# Nanobody design against a Heliomicrobium HPt domain

The starting design is a 117-residue nanobody that meets its target, an HPt domain-containing protein from Heliomicrobium, mainly through CDR2 and CDR3. All structures and binding effects described here are inferred by computation, and none has been observed experimentally.

Target sequence: MSFVLSEAAASLMLTPEEFREALAIFFEEAENTLAGIDEALPNGDGKALKALLHDLKGSAFNFRVDDVGEMARSLEACALSGDLEQICRELPNLRGELARIKALVDL

Starting nanobody: QVQLVESGGGLVQAGGSLRLSCAASGISISSSLMAWYRQDPGKQRALVARINIKGNSLYDDSVKGRFTISRDNAKNTVHLQMNSLKPEDTAVYYCNALDLSTVRDYWGQGTQVTVSS

A model of the two together, with the target as the first chain:
Amino acid sequence: MSFVLSEAAASLMLTPEEFREALAIFFEEAENTLAGIDEALPNGDGKALKALLHDLKGSAFNFRVDDVGEMARSLEACALSGDLEQICRELPNLRGELARIKALVDL
Amino acid sequence: QVQLVESGGGLVQAGGSLRLSCAASGISISSSLMAWYRQDPGKQRALVARINIKGNSLYDDSVKGRFTISRDNAKNTVHLQMNSLKPEDTAVYYCNALDLSTVRDYWGQGTQVTVSS
Repeated sequence: MSFVLSEAAASLMLTPEEFREALAIFFEEAENTLAGIDEALPNGDGKALKALLHDLKGSAFNFRVDDVGEMARSLEACALSGDLEQICRELPNLRGELARIKALVDL
Repeated sequence: QVQLVESGGGLVQAGGSLRLSCAASGISISSSLMAWYRQDPGKQRALVARINIKGNSLYDDSVKGRFTISRDNAKNTVHLQMNSLKPEDTAVYYCNALDLSTVRDYWGQGTQVTVSS
């Protein structure tokens, strides 16, 4: 548990209100990425999975949602090695962390 | 297509100055956090300076008082004024834009700064 709204906002030199606005966009984009992952998994599309998880990893770290960033990094590695079953098993944990942070910041 | 193009690097003697420029195209930097990073061979990129959308700046301790980041939203450029350069400032310097309106970040290709003793 490393996410603290005021510290994350300050690290980007934003007010909490400005940062919450950026986070709303982050969560919307994260949901789009997750939908893409849901489409790619049954097709076995490892290239799409890698790209989607890479994007989520980058945006999560940029907005100090570091636990999601670390999860996305781990799942990106699974996509590279072809371990799609591991992605299926761990994706709910990533979704859970996104939901936790979203609730924590009242989004 | 978004591009960030760094310029202004080169070889300079210790104690000298350089001014790096980053020209952005394909995005407006007015909604972006802009930053300069530098990378030593074999190491990860490290933050040198960041400037927020309101123009407030943050610096790594090793460059405070010597480097100044500035933005010109009208020209879509960011600058890094580097004074009192030291051999340990030798690195490839990268421009970074974090676009708050899309949550995408972008990187330039880098410009080499070499400070000779």

Numbering runs sequentially along each chain and follows no antibody scheme.

In CDR2, the binder's R50, N52 and L58 gather around M13, a target loop residue, and N52 hydrogen-bonds to its backbone. Binder K54 forms a salt bridge with target E18, while R50 lies near the like charge of target R64. In CDR1, L33 rests against target L12.

CDR3 covers a largely hydrophobic helical surface. The binder's L98, L100 and V103 all touch target F63. V103 also reaches target I25, F26 and E29, while L98 and D105 meet target N62.

Each variant is compared with the baseline, the best design up to that point.

## 1. N56D, S57A and L58E

Predicted binding after these three CDR2 substitutions is stronger. Positions 56 and 57 only graze target M13 before and after, and E58 lies against it as leucine did, which the methylene groups of glutamate allow. The contacts do not explain the gain, and no substitution can take sole credit. All three enter the baseline.

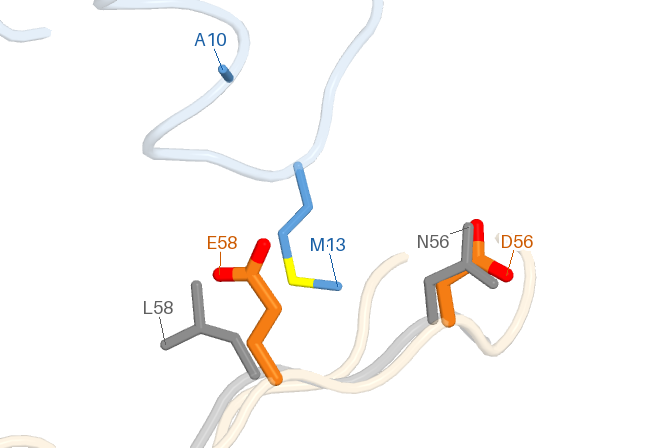
L58E and N56D near target A10 and M13, with old side chains in gray, new ones in orange and target residues in blue. Throughout, dashed lines are the polar contacts of just the one model drawn; the text follows the consensus of the predictions, so the two can differ.

## 2. D105E

Modelled binding strength for the D105E variant seems higher than for the baseline. This CDR3 substitution keeps the charge and lengthens the side chain by one carbon. Aspartate hydrogen-bonds to target N62, whereas glutamate only brushes it, so the contacts leave the gain unexplained. E105 is carried forward.

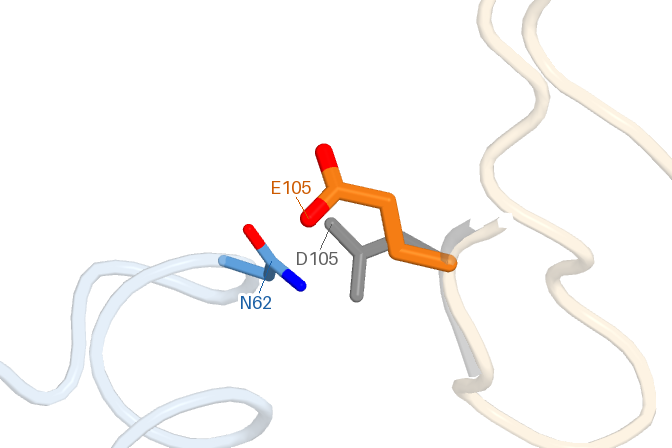
D105E beside target N62.

## 3. E105Y

According to the prediction, E105Y makes the binder much worse at holding the target. Glutamate sits lightly against target N62, but with tyrosine no reliable binding arrangement emerges. A bulky, uncharged ring may be a poor match for this polar edge of the site. E105 stays.

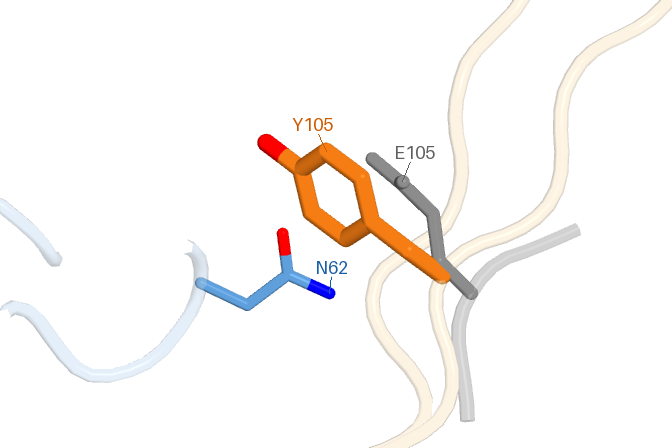
E105Y with target N62.

## 4. E105S

The computed effect of E105S on binding is negative. Serine skims target N62 much as glutamate does, so the contacts do not distinguish them. Since aspartate, tyrosine and serine all trail glutamate, length and negative charge may matter together here. The baseline keeps E105.

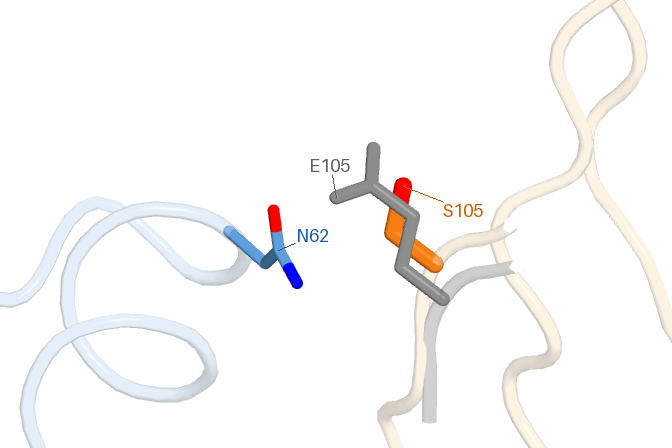
E105S next to target N62.

## 5. E58S

E58S makes predicted binding weaker. Both side chains press on target M13 from CDR2, so no partner is lost. Serine may cover less of the methionine, or the acidic group may help in a way the contacts do not show. E58 remains.

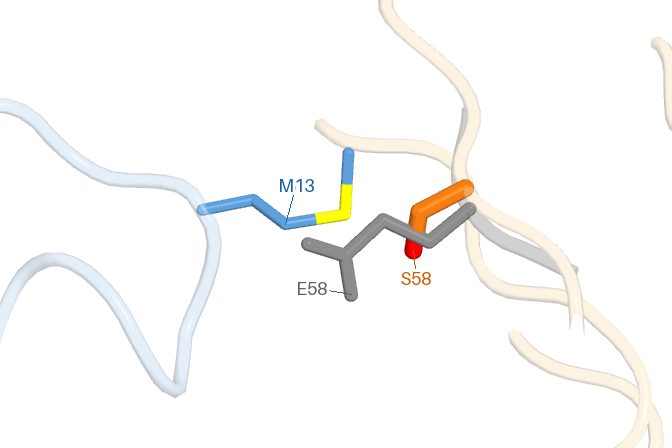
E58S against target M13.

## 6. I53L, E58Y and L100P

Binding after I53L and E58Y in CDR2 and L100P in CDR3 is expected to be far weaker. In the baseline, I53 grazes target E18, E58 lies on M13, and L100 nestles against L14 and F63. The variant cannot be placed on the target with confidence. Proline could restrict CDR3 and shrink a hydrophobic contact, but its effect is not separable from the others. None is kept.

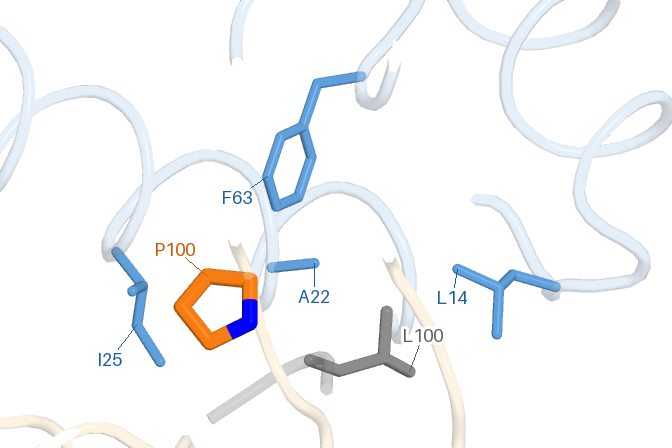
L100P with target L14, A22, I25 and F63.

## 7. L33Y, I53D and K54R

Predicted binding strength for this variant, changed in CDR1 and CDR2, seems far lower than for the baseline. Beforehand, L33 rests on target L12, I53 brushes E18, and K54 brushes T15 and E18. Afterwards, there is no dependable model of the complex. Tyrosine might crowd target L12, and aspartate might repel E18, but neither idea is tested alone. The baseline stands.

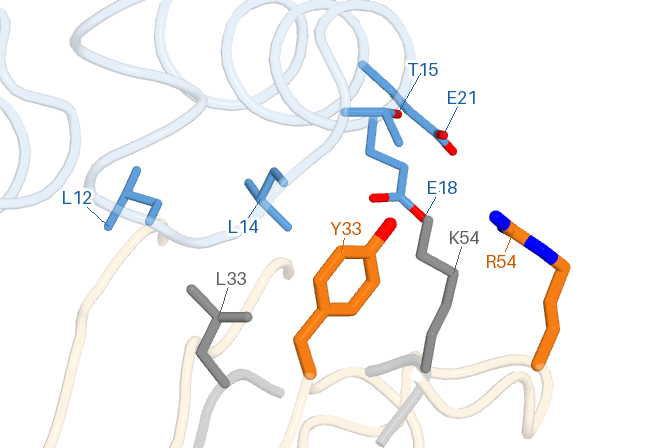
L33Y and K54R near target L12, L14, T15, E18 and E21.

## 8. L100R

The prediction is that L100R leaves the binder much worse at holding the target. Leucine sits against target L14 and F63, while the arginine variant finds no convincing position. Burying a charge among these nonpolar side chains is probably costly, even with target glutamates nearby. L100 is retained.

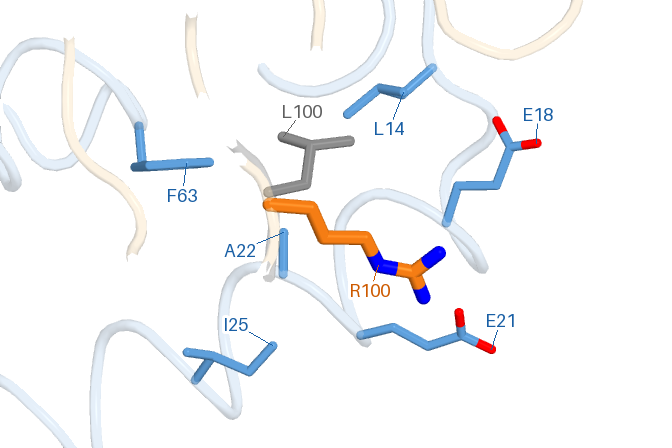
L100R laid onto the baseline pose, with target L14, E18, E21, A22, I25 and F63.

## 9. L98Q

The modelled effect of L98Q on binding is strongly negative. This CDR3 leucine lies across target N62 and F63, and with glutamine the placement of the binder becomes uncertain. An amide is presumably a poorer neighbour for the phenyl ring and harder to strip of water. The substitution is dropped.

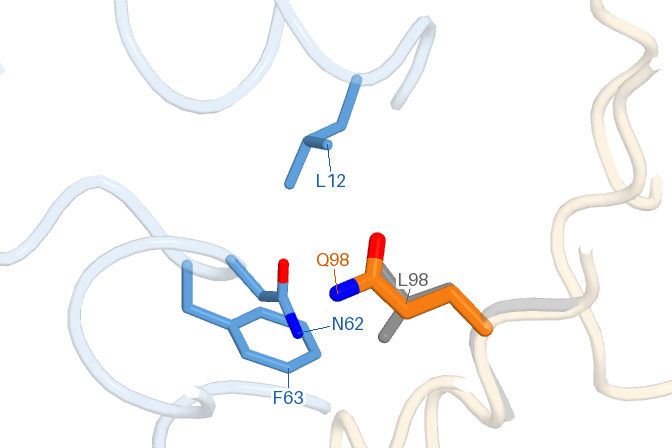
L98Q laid onto the baseline pose, beside target L12, N62 and F63.

## 10. N52V

N52V makes computed binding much weaker. In CDR2, asparagine both leans on target M13 and hydrogen-bonds to its backbone. Valine is similar in size but has no side-chain group for such a bond, which may be why no trustworthy pose results. N52 stays.

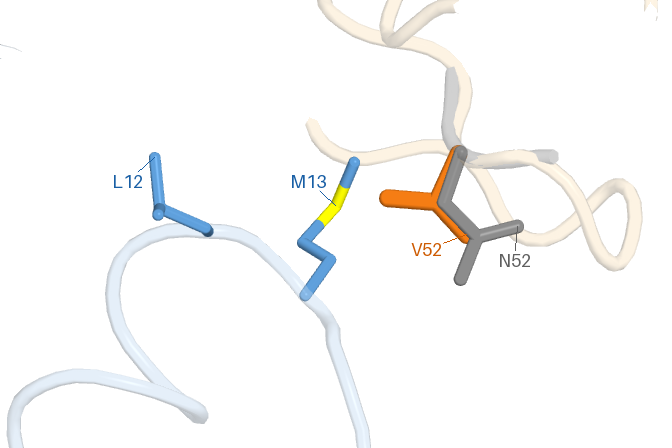
N52V laid onto the baseline pose, with target L12 and M13.

## 11. N52Y

Predicted binding after N52Y is far weaker, again without a well-defined complex. Tyrosine can form hydrogen bonds, but its hydroxyl lies much farther out than the asparagine amide. Together with valine, this suggests that the backbone of target M13 needs a short polar partner. The baseline is unchanged.

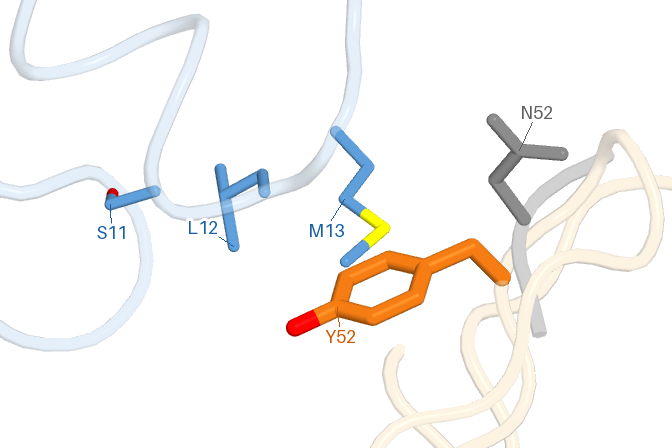
N52Y near target S11, L12 and M13.

## 12. L100F

Computed binding strength for the L100F variant seems higher than for the baseline. Phenylalanine keeps leucine's contacts with target L14 and F63 and extends to A22. Binder L33 also gains a contact with target M13. The larger ring probably fills this nonpolar patch more completely, without the charge that arginine brings. F100 joins the baseline.

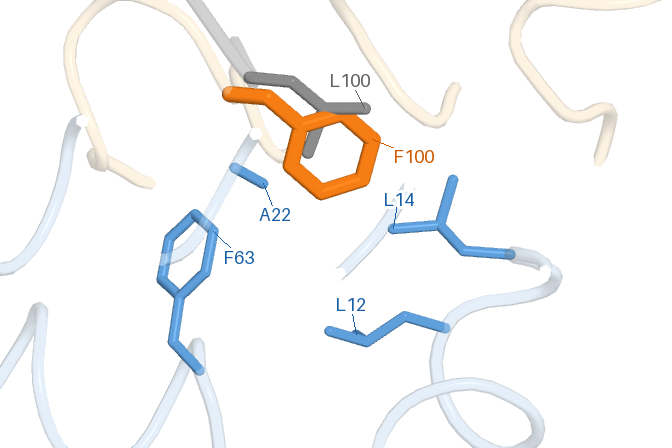
L100F among target L12, L14, A22 and F63.

## 13. L98Q

With F100 now present, the prediction has L98Q making the binder worse at holding the target. Leucine here rests on target N62. Glutamine keeps that contact and adds a hydrogen bond to the N62 backbone, which may not repay the cost of burying an amide. The loss is milder than in variant 9, perhaps because F100 steadies the interface. L98 stays.

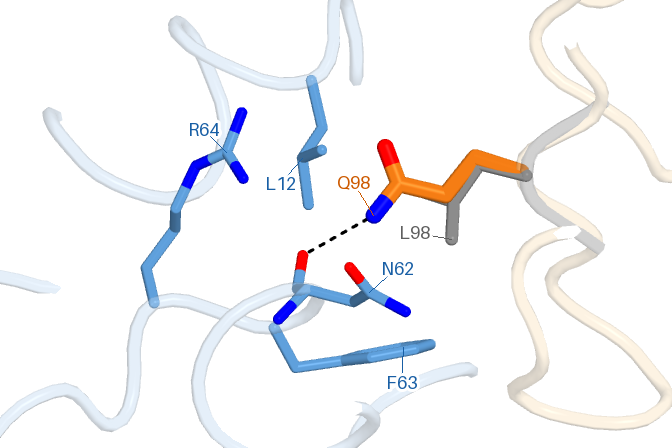
L98Q with target L12, N62, F63 and R64.

## 14. V103A

The predicted effect of V103A on binding is positive. This CDR3 valine touches target I25, F26, E29, S59 and F63. Alanine keeps the hydrophobic partners and gives up the polar E29 and S59, while binder E105 now settles against target N62. The smaller side chain may relieve crowding and let the loop seat better. A103 is carried forward.

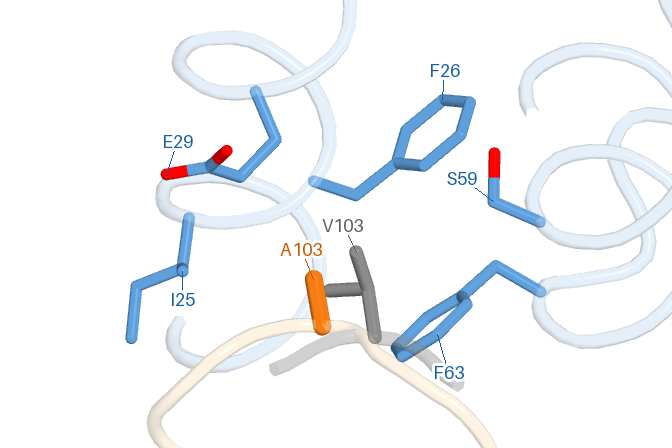
V103A facing target I25, F26, E29, S59 and F63.

## 15. I53K

I53K makes modelled binding stronger. The CDR2 isoleucine grazes target L14 and E18, and lysine has no persistent partner on the target, so direct contacts do not account for the gain. Longer-range attraction to the acidic surface around target E18 is one possibility. K53 enters the baseline.

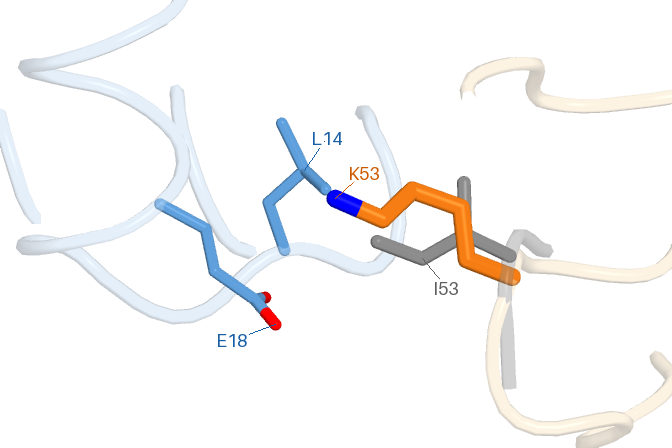
I53K near target L14 and E18.

## 16. D56V, A57S and F100H

Binding after D56V, A57S and F100H is predicted to be far weaker. V56 makes fuller contact with target M13 than aspartate does, and position 57 still only brushes it. H100 keeps target L14, A22 and F63 but loses L12. Elsewhere, binder K54 gains a salt bridge with target E18, but A103 leaves target I25 and E105 loses its hydrogen bond to N62. A more polar ring at 100 could loosen CDR3, though the cause is not isolated. All three are discarded.

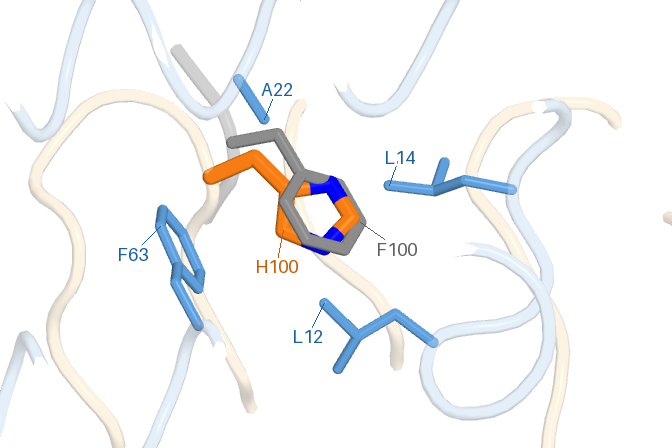
F100H among target L12, L14, A22 and F63.

## 17. L33H, S101M and E105F

Modelled binding strength for this variant seems far lower than for the baseline. The binder adopts a different pose. Position 33 moves from target L12 and M13 to I25. Position 101, in CDR3, trades a glancing contact with target I25 for a backbone hydrogen bond to N62. Position 105 abandons its hydrogen bond and packing with target N62 to lie on E21, A22 and I25. The new contacts apparently fail to replace the old ones, and no single substitution can be blamed. None is kept.

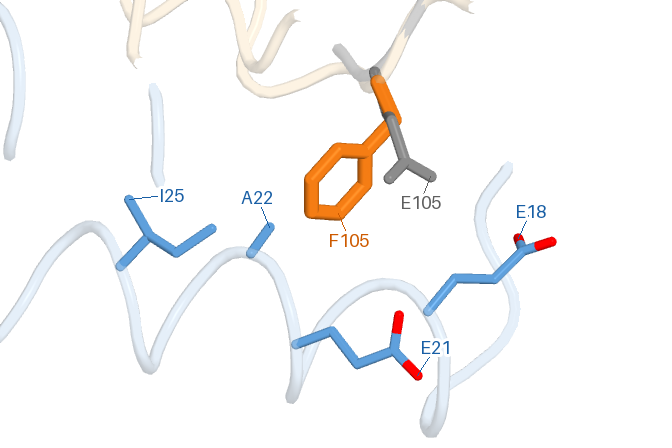
E105F near target E18, E21, A22 and I25, with the old binder laid onto the new pose.

## 18. A57S

According to the prediction, A57S makes the binder about as good at holding the target as before. Both small residues only skim target M13. This suggests that the loss in variant 16 comes from D56V, F100H or both. The baseline keeps A57.

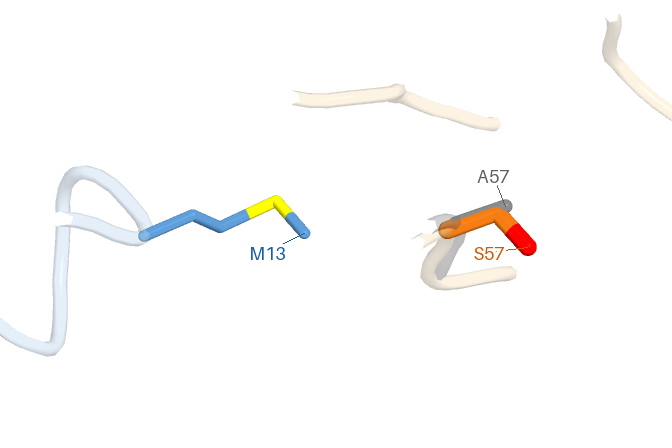
A57S beside target M13.

## 19. L98I

The computed effect of L98I on binding is strongly negative. Leucine touches target N62 and F63, whereas isoleucine reaches only F63. The two are equally large and similarly hydrophobic, but isoleucine branches closer to the backbone, so shape appears to matter here as well as polarity. L98 remains.

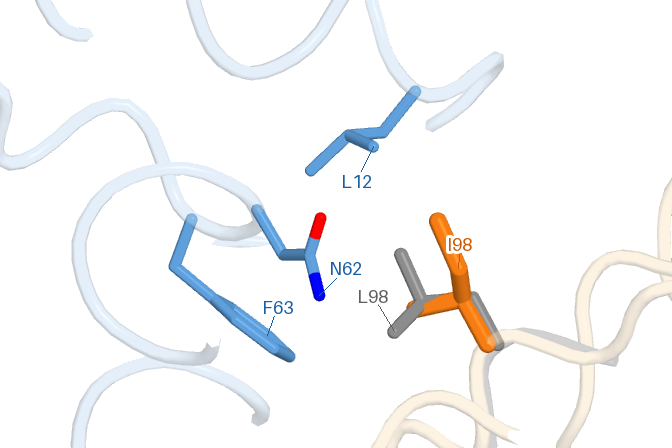
L98I with target L12, N62 and F63.

## The final design

The best design is variant 15, which carries I53K, N56D, S57A, L58E, L100F, V103A and D105E. It is predicted to bind far better than the start, and its interface is modelled with confidence.

Final nanobody: QVQLVESGGGLVQAGGSLRLSCAASGISISSSLMAWYRQDPGKQRALVARINKKGDAEYDDSVKGRFTISRDNAKNTVHLQMNSLKPEDTAVYYCNALDFSTAREYWGQGTQVTVSS

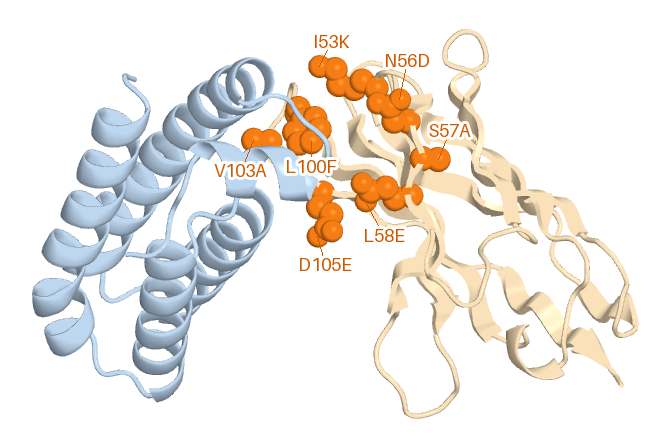
The final complex, with the target in pale blue, the binder in pale orange and side chains that differ from the start as orange spheres.

## What this target wants

The predictions favor a hydrophobic CDR3 of the right shape around target F63. That means leucine at binder position 98 across N62 and F63, phenylalanine at 100 against L12, L14, A22 and F63, and a small alanine at 103 against I25, F26 and F63. At the polar rim of the final model, binder E105 hydrogen-bonds to target N62, and R104 forms a salt bridge with target E29.

Target M13 is the other anchor. The binder's L33, R50, N52 and E58 surround it, with N52 bonding to its backbone and R50 to that of target S11. The short amide at 52 is favored, as are glutamate over serine at 58 and lysine over isoleucine at 53. Position 57 accepts alanine or serine. Binder R50 still lies near target R64, and no variant tests that pairing of like charges.

The predictions disfavor valine or tyrosine at 52, glutamine or isoleucine at 98, arginine at 100, and tyrosine or serine at 105. Proline and histidine at 100 and the aromatic replacements at 33 are suspect, but appear only alongside other substitutions. They also caution against simply adding contacts, since an extra hydrogen bond from Q98 accompanies weaker modelled binding and the trimmed side chain at 103 improves it.